Mutations in a minibinder against the Lawsonella ATP synthase epsilon chain

Target, the ATP synthase epsilon chain from Lawsonella: MADLDVSIVSVDGSVWYGTATSVTSTTVEGEMGILYGRQPILAQMAEDGVVTVHSTDGEFLVFAVSGGFLSCTGANVIVMAEKAMPASDVSLEDVEKKLAALPEDGSGGERAQLRAQIRAAKRLAAA

Starting minibinder: SNYRGPLSLEQYVKLYRALQLIQRALDESDDPEAEKLRRRAERFEHMFYRQDPEKAEEAIRIANQ

Structure prediction before any mutation:
């Protein structure tokens, strides 16, 4: 059983660091699963992406991740994003209200961030 | 297992190694999206550098080994 060394970072700082048995990520090309392996992976994250982590201490962690890249080489995984937060910090009710209140045009980046938070919160709840 | 705060030197090294791989992939790409991705990677390089220039410079030196 091989472990991944995972870092999730944003321009505001480190969001999470730890070891994991698996990582999944929403990329512009679709959902991607990352297990320990030998092939390098470099992917562009979706603007409203979700990253999941099965940590080696047995936790399932979910993150809303907006606008970034994922790189996996060997056992090292880094997710870098403009905005990232744990799903456990998301108030689904508050986020849905904020999304409904945004203008339908001119708010594309903020809408994607709120969608990422909704998707992450729902993924965590479904686990 | 959660860590929140400034990036460590180790995280900066991972970051700059990943950005170097991104640059290599974009240099080889004919994808129309390549210029958009290049601008995003450049923004990350600048934003993370400004967050802690001393760690960023040390990480770049390590990543170039």
């Amino acid at each position: 059983m091989a472990d991944l060394d995972v870092s999730i970072v944003s321009v505001d700082g480190s969001v999470w660091y730890g070891t994991a048995t698996s990582v999944t990520s929403t990329t512009v090309e679709g959902e991607m699963g990352i297990l320990y392996g030998r092939q390098p992976i470099l992917a562009q994250m979706a603007e409203d992406g979700v990253v999941t982590v099965h940590s080696t201490d047995g936790e399932f962690l979910v993150f809303a991740v907006s606008g970034g890249f994922l790189s996996c080489t060997g056992a090292n995984v880094i997710v870098m994003a403009e905005k990232a937060m744990p799903a456990s910090d998301v108030s689904l009710e508050d986020v849905e209200k904020k999304l409904a209140a945004l203008p339908e045009d001119g708010s594309g980046g903020e809408r994607a961030q709120l969608r990422a938070q909704i998707r992450a919160a729902k993924r965590l709840a479904a686990a | 297992s959660n860590y929140r705060g400034p990036l460590s030197l180790e995280q900066y090294v991972k970051l700059y190694r990943a950005l170097q791989l991104i640059q290599r992939a974009l240099d080889e790409s004919d994808d129309p999206e390549a210029e958009k991705l290049r601008r995003r990677a450049e923004r990350f390089e600048h934003m993370f550098y400004r967050q802690d220039p001393e760690k960023a410079e040390e990480a770049i030196r390590i990543a170039n080994q």

Nothing was measured in a laboratory, and every structure and outcome here is a computed prediction.

1. L15V was predicted to improve binding, and this design became the parent. In the binder's first helix, leucine had packed against target I78 and M80, two hydrophobic strand residues. Valine kept both contacts, and binder F48 now reached M80 as well. The shorter side chain may have let the helices settle more closely around the methionine.

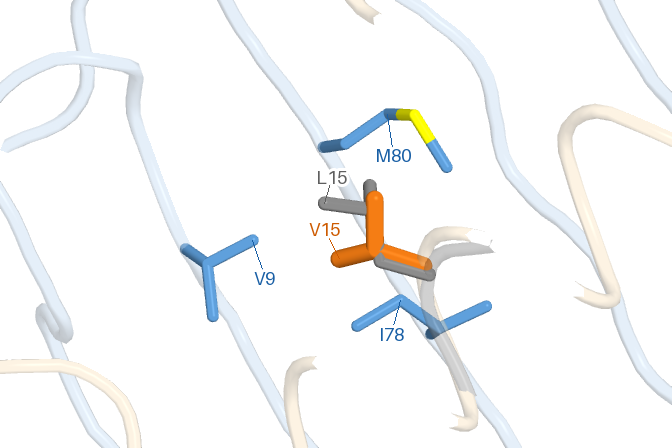
L15V beside target V9, I78 and M80, with the old side chain in gray, the new one in orange and target residues in blue. Dashes in these pictures mark polar contacts in a single prediction; only those that persist from model to model count as bonds in the text.

2. A25I/M47E was disfavored by the calculation, and the parent was retained. In the first helix, isoleucine packed against target L42, which alanine had only grazed. In the second, glutamate still lay against target V11, but put a charge where methionine had offered a hydrophobic partner. Binder K14 also lost its salt bridge to target D5. The charge beside V11 was a plausible cost, although neither mutation was tested alone.

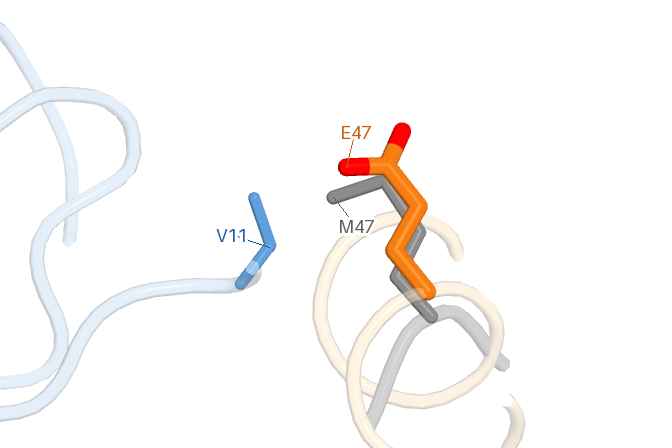
M47E beside target V11.

3. Q51Y was inferior to the parent by the score and was discarded. From the second helix, glutamine had hydrogen-bonded to the backbone of target V11, in a loop. Tyrosine rested against target D12 instead, and binder V15 lost contact with target M80. The ring's packing apparently did not repay the loss of a well-placed amide.

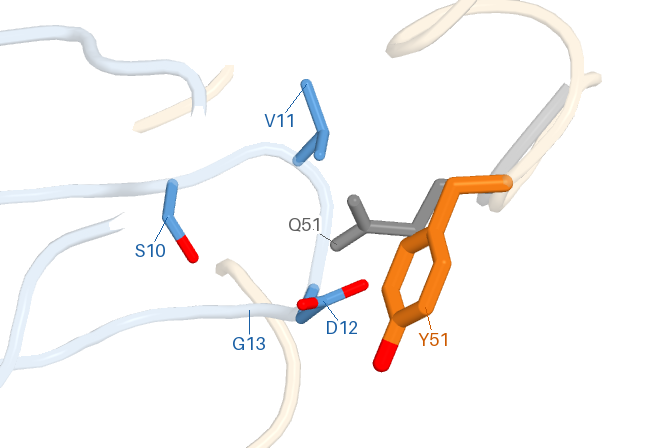
Q51Y beside target S10, V11, D12 and G13.

4. P6V/F44G was predicted to destabilize the complex severely and was dropped. P6, in the binder's N-terminal loop, had only brushed target S14, whereas F44, in the second helix, had packed against target V11, G68, F69, A81 and E82. The variant could not be placed on the target with confidence, so its contacts were unknown. Removing the ring seemed the likelier cause, especially as glycine also weakens helices, but the proline replacement may have contributed.

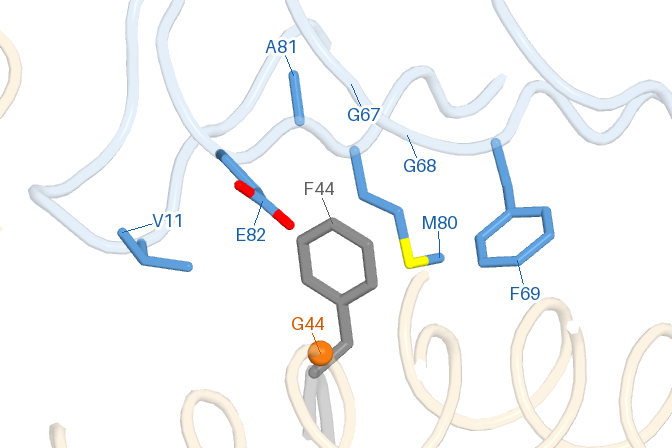
F44G, laid onto the parent's pose, with target V11, G67, G68, F69, M80, A81 and E82.

5. N2S left predicted binding essentially unchanged, and the parent stayed. Near the binder's N-terminus, asparagine had made only glancing contact with target V15, W16 and Y17, and serine just skimmed W16. Exchanging one small polar residue for another probably mattered little at so loose a contact.

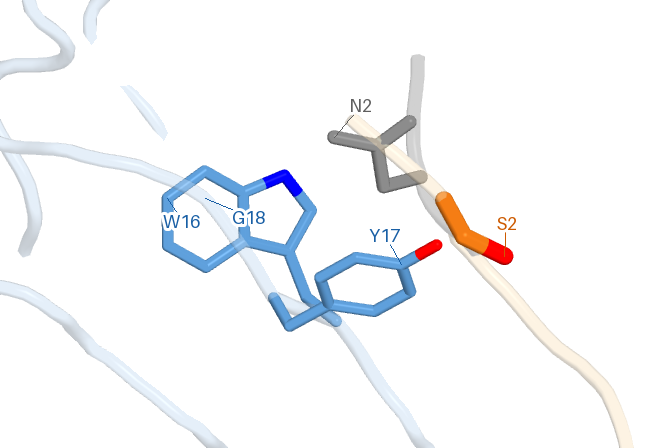
N2S beside target W16, Y17 and G18.

6. K14L was neutral by the score and was not adopted. This first-helix lysine had formed a salt bridge and a backbone hydrogen bond with target D5, while packing against target N76 and I78. Leucine preserved only the packing, but binder E10 was also no longer close to the like-charged D5. Either the lysine's polar contacts were worth little, or relief of that repulsion offset their loss.

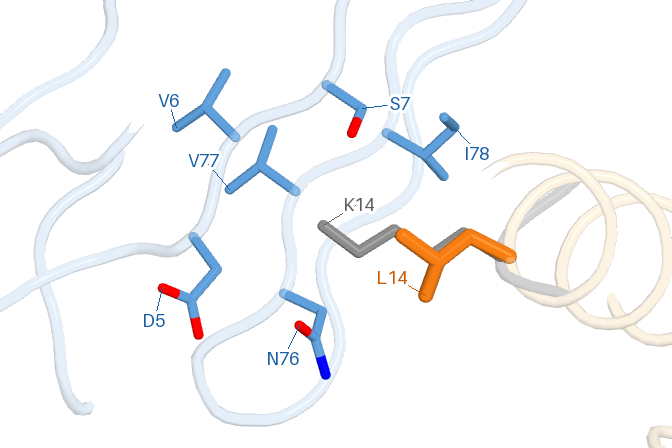
K14L beside target D5, S7, N76 and I78.

7. Q11M was predicted to impair binding and was rejected. Glutamine, in the first helix, had hydrogen-bonded to target S14. Methionine gave up that bond and packed against target S7, V9 and Y17, while binder R4 lost its salt bridge to target D89. Touching more residues did not help, which suggested that this serine-bearing patch preferred a polar amide.

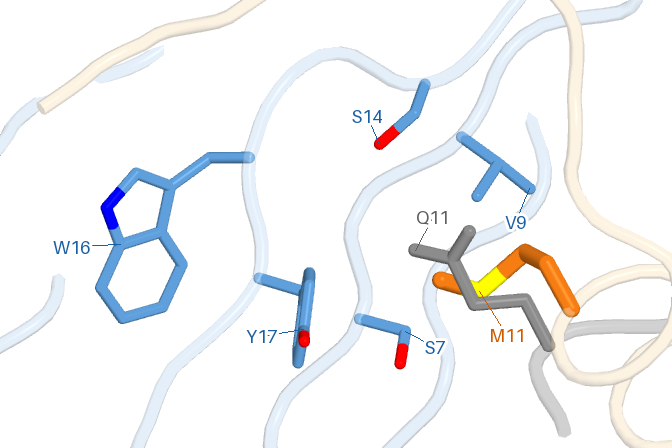
Q11M beside target S7, V9, S14 and Y17.

8. R4W was favored by the calculation, and this design became the new parent. In the N-terminal loop, arginine had formed a salt bridge with target D89. Tryptophan hydrogen-bonded to D89 and packed against target V15, M85 and P86, while its main chain paired with the backbone of target S14 and V15. The gain may have come from this closer seating of the loop along the target strand, and it came despite the loss of a salt bridge between binder R40 and target E82.

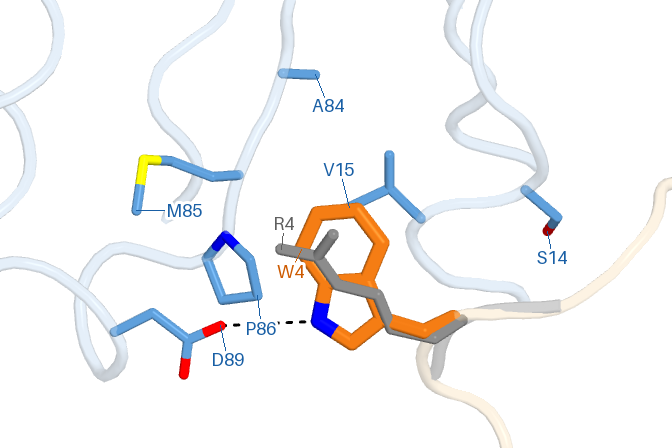
R4W beside target S14, V15, M85, P86 and D89.

9. Y3F/Q11M was predicted to diminish binding sharply, so the R4W parent was kept. Binder Y3 had packed against target W16, F63 and P86, but phenylalanine made only light contact with target S14, V15 and W16. Its loop neighbors N2 and W4 lost backbone hydrogen bonds to target Y17 and S14, respectively. Methionine again packed against target S7, V9 and Y17, replacing glutamine's hydrogen bonds to S7 and S14. Q11M had been unfavorable in the earlier parent, so the whole decline could not be assigned to the missing tyrosine hydroxyl.

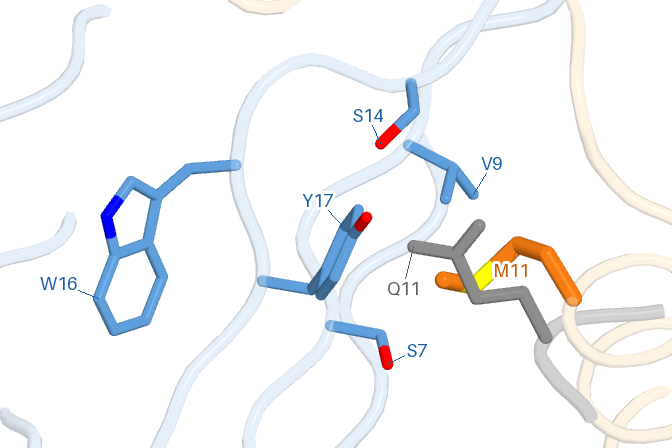
Q11M beside target S7, V9, S14 and Y17.

10. Q51A was strongly disfavored by the calculation and was discarded. Glutamine had hydrogen-bonded to the backbone of target S10 and V11, whereas alanine made no lasting contact. Binder N2, W4 and Q11 also lost hydrogen bonds, to target Y17, V15 and S7, respectively. Together with Q51Y, this suggested that the amide's grip on the target backbone helped position the whole binder.

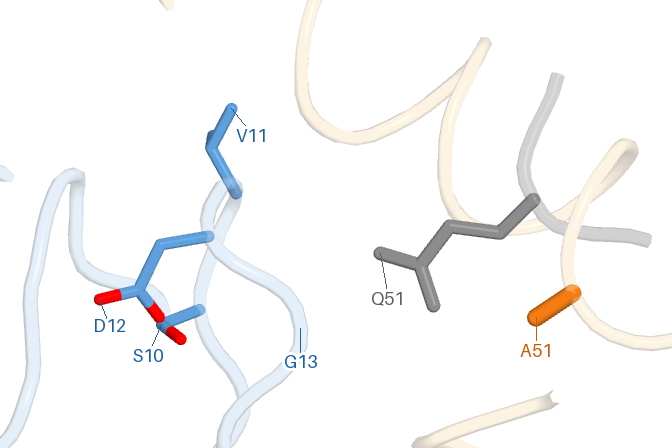
Q51A beside target S10, V11, D12 and G13.

11. K14L/I22S was far inferior by the score, and the parent stood. Leucine gave up lysine's bonds to target D5 and this time only grazed target S7 and I78. Further along the first helix, serine still touched target L42 and F69, but offered these hydrophobic residues a small polar group in place of isoleucine. Since K14L alone had been neutral, I22S was the likelier cause, although that comparison came from an earlier parent.

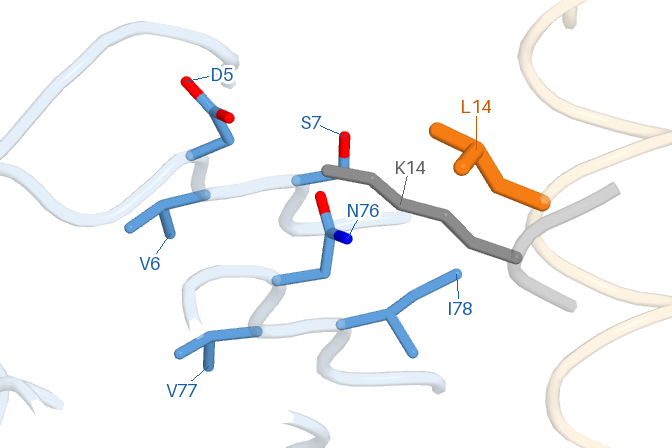
K14L beside target D5, S7, N76 and I78.

12. F44V was predicted to impair binding greatly and was rejected. Phenylalanine had spanned target V11, G68, F69, M80, A81 and E82, while valine made only marginal contact with target G67 and F69. Binder R40 also lost its packing against G67. Hydrophobicity alone was evidently not enough: the site appeared to need a side chain long and broad enough to cover it.

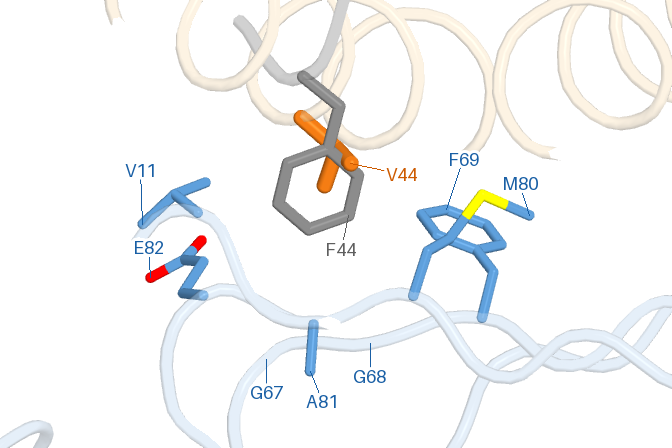
F44V beside target V11, G67, G68, F69, M80, A81 and E82.

13. Q11R was predicted to destabilize the complex markedly and was not carried forward. Glutamine had hydrogen-bonded to both target S7 and S14. Arginine kept the S7 bond and leaned against target Y17, but lost S14, and binder Q51 lost its bond to the backbone of target V11. The longer, charged side chain probably fitted this space poorly. Like methionine, it failed to preserve the link to S14.

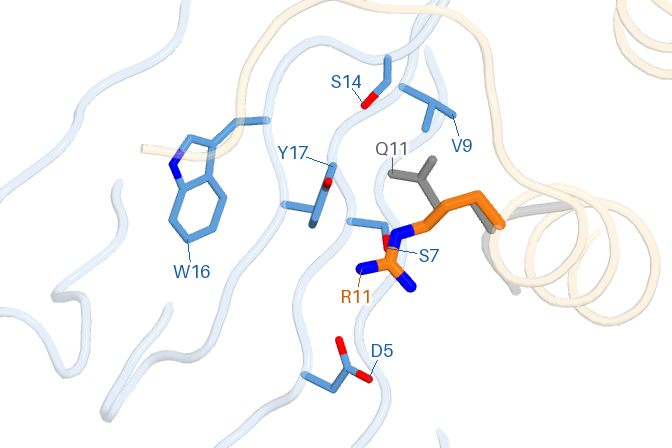
Q11R beside target S7, V9, S14 and Y17.

14. Y3T/A25D was inferior by the score, leaving the parent in place. Threonine lost tyrosine's packing against target W16, F63 and P86 and only brushed target S14 and V15. Binder N2 and W4 also lost their main-chain hydrogen bonds to the target strand. At position 25, aspartate remained as marginal to target L42 as alanine had been. The loosened loop resembled that of design 9 and pointed to tyrosine as an anchor, although a cost from the aspartate could not be excluded.

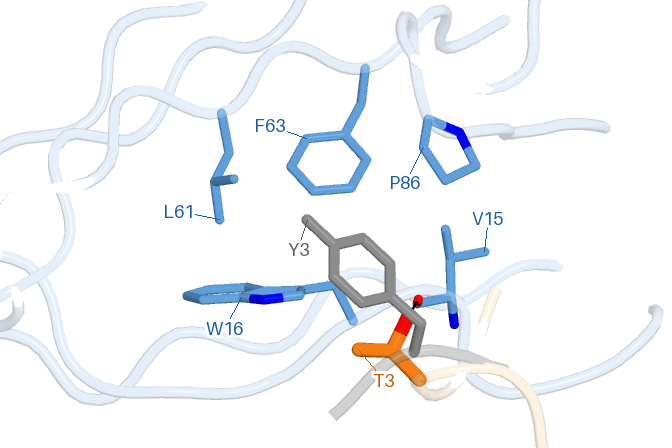
Y3T beside target V15, W16, F63 and P86.

15. W4E was predicted to diminish binding and was dropped. Glutamate retained the backbone hydrogen bond to target S14, but lost the one to target V15, along with tryptophan's packing and its bond to target D89. Weaker pairing of the loop with the strand may have been responsible, and a negative charge near D89 was unlikely to help.

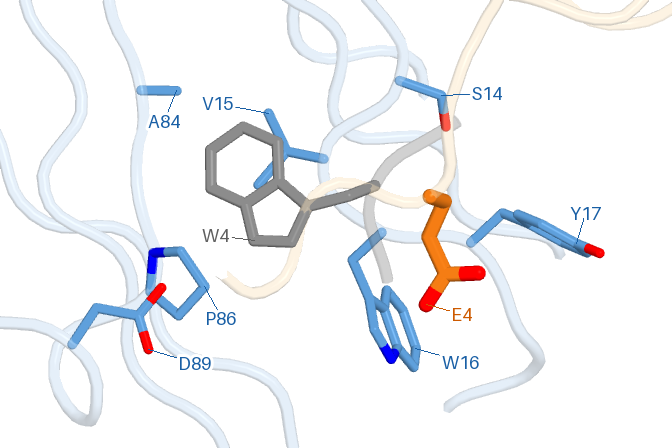
W4E beside target S14, V15, P86 and D89.

16. R43H/F44M was heavily disfavored by the calculation, and the parent was retained. In the second helix, histidine lost arginine's salt bridge to target E82, although binder R40 formed one in its place. Methionine packed against target G68, F69, M80 and A81, but no longer reached V11 or E82. A flexible chain seemed an incomplete substitute for the ring, in keeping with F44V, but the two mutations were not separated.

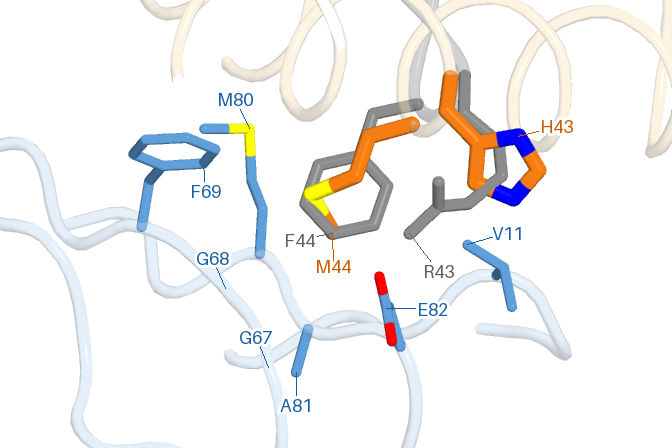
R43H/F44M beside target V11, G68, F69, M80, A81 and E82.

17. W4G/F48L was predicted to boost binding, and both mutations were kept. Glycine gave up tryptophan's side-chain contacts and the backbone bond to target S14, but held the backbone bond to target V15. In the second helix, leucine packed only against target V11, where phenylalanine had also touched V9, S10 and M80. Binder Q11 gained packing on target V9 while losing S7, A18 replaced L19 against target M80, and R40 regained its salt bridge to target E82. Smaller side chains may have allowed a better overall fit, but the contacts did not clearly explain the gain, and neither mutation could be credited alone.

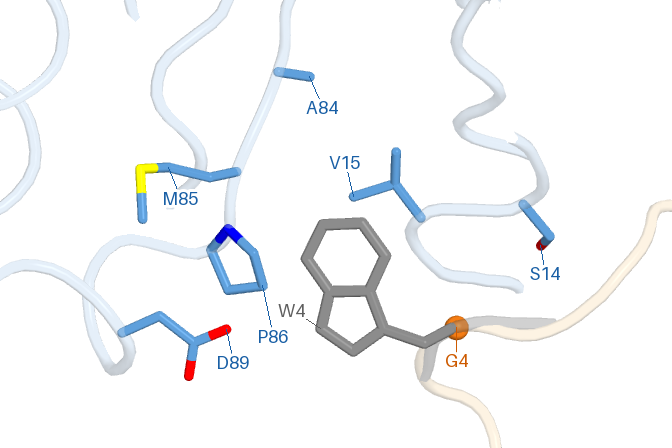
W4G beside target S14, V15, M85, P86 and D89.

Design 17 was the best overall, differing from the start by R4G/L15V/F48L. It was far superior to the starting minibinder by the score, and its interface was predicted with confidence.

Final minibinder: SNYGGPLSLEQYVKVYRALQLIQRALDESDDPEAEKLRRRAERFEHMLYRQDPEKAEEAIRIANQ

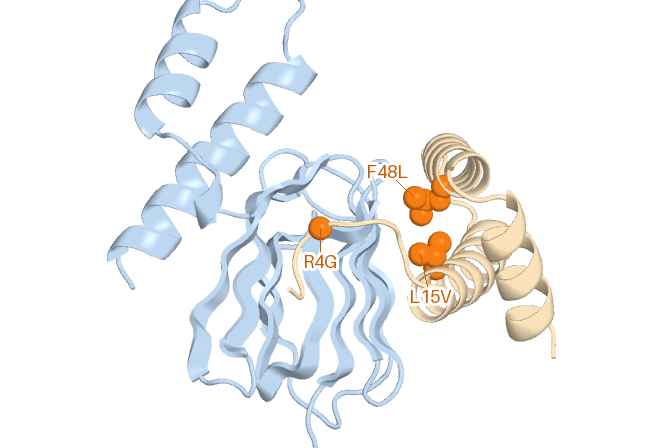
The final complex, with the target in pale blue, the binder in pale orange and the side chains that differ from the start as orange spheres.

The predictions favored a binder that covered the target's hydrophobic strand residues with side chains of suitable size. Binder F44 was central, ending against target V9, S10, V11, M80 and A81, and every design that replaced it fared far worse. Around it, valine was preferred to leucine at binder position 15, beside target M80. Binder I22 covered target L42 and F69, and binder M47 and L48 covered target V11. Designs that included a polar residue at position 22 or a charged one at 47 were disfavored, though each carried a second mutation.

The clearest polar preferences were for two binder glutamines, Q11 bonding to target S14 and Q51 to the backbone of target V11. Binder R40 formed salt bridges with target E47 and E82 but was never varied, while K14 and N2 each tolerated a single substitution in an earlier parent.

Along the target strand from S14 to Y17, the predictions favored a binder loop paired backbone to backbone, with Y3 against target W16, F63 and P86. Position 4 did not appear to require bulk: both tryptophan and glycine, the latter alongside F48L, occurred in favored designs, and both bonded to the backbone of target V15. The changes to avoid, by these calculations, were shrinking F44, replacing either glutamine even for extra packing, placing glutamate at position 4 and, less certainly, giving up Y3.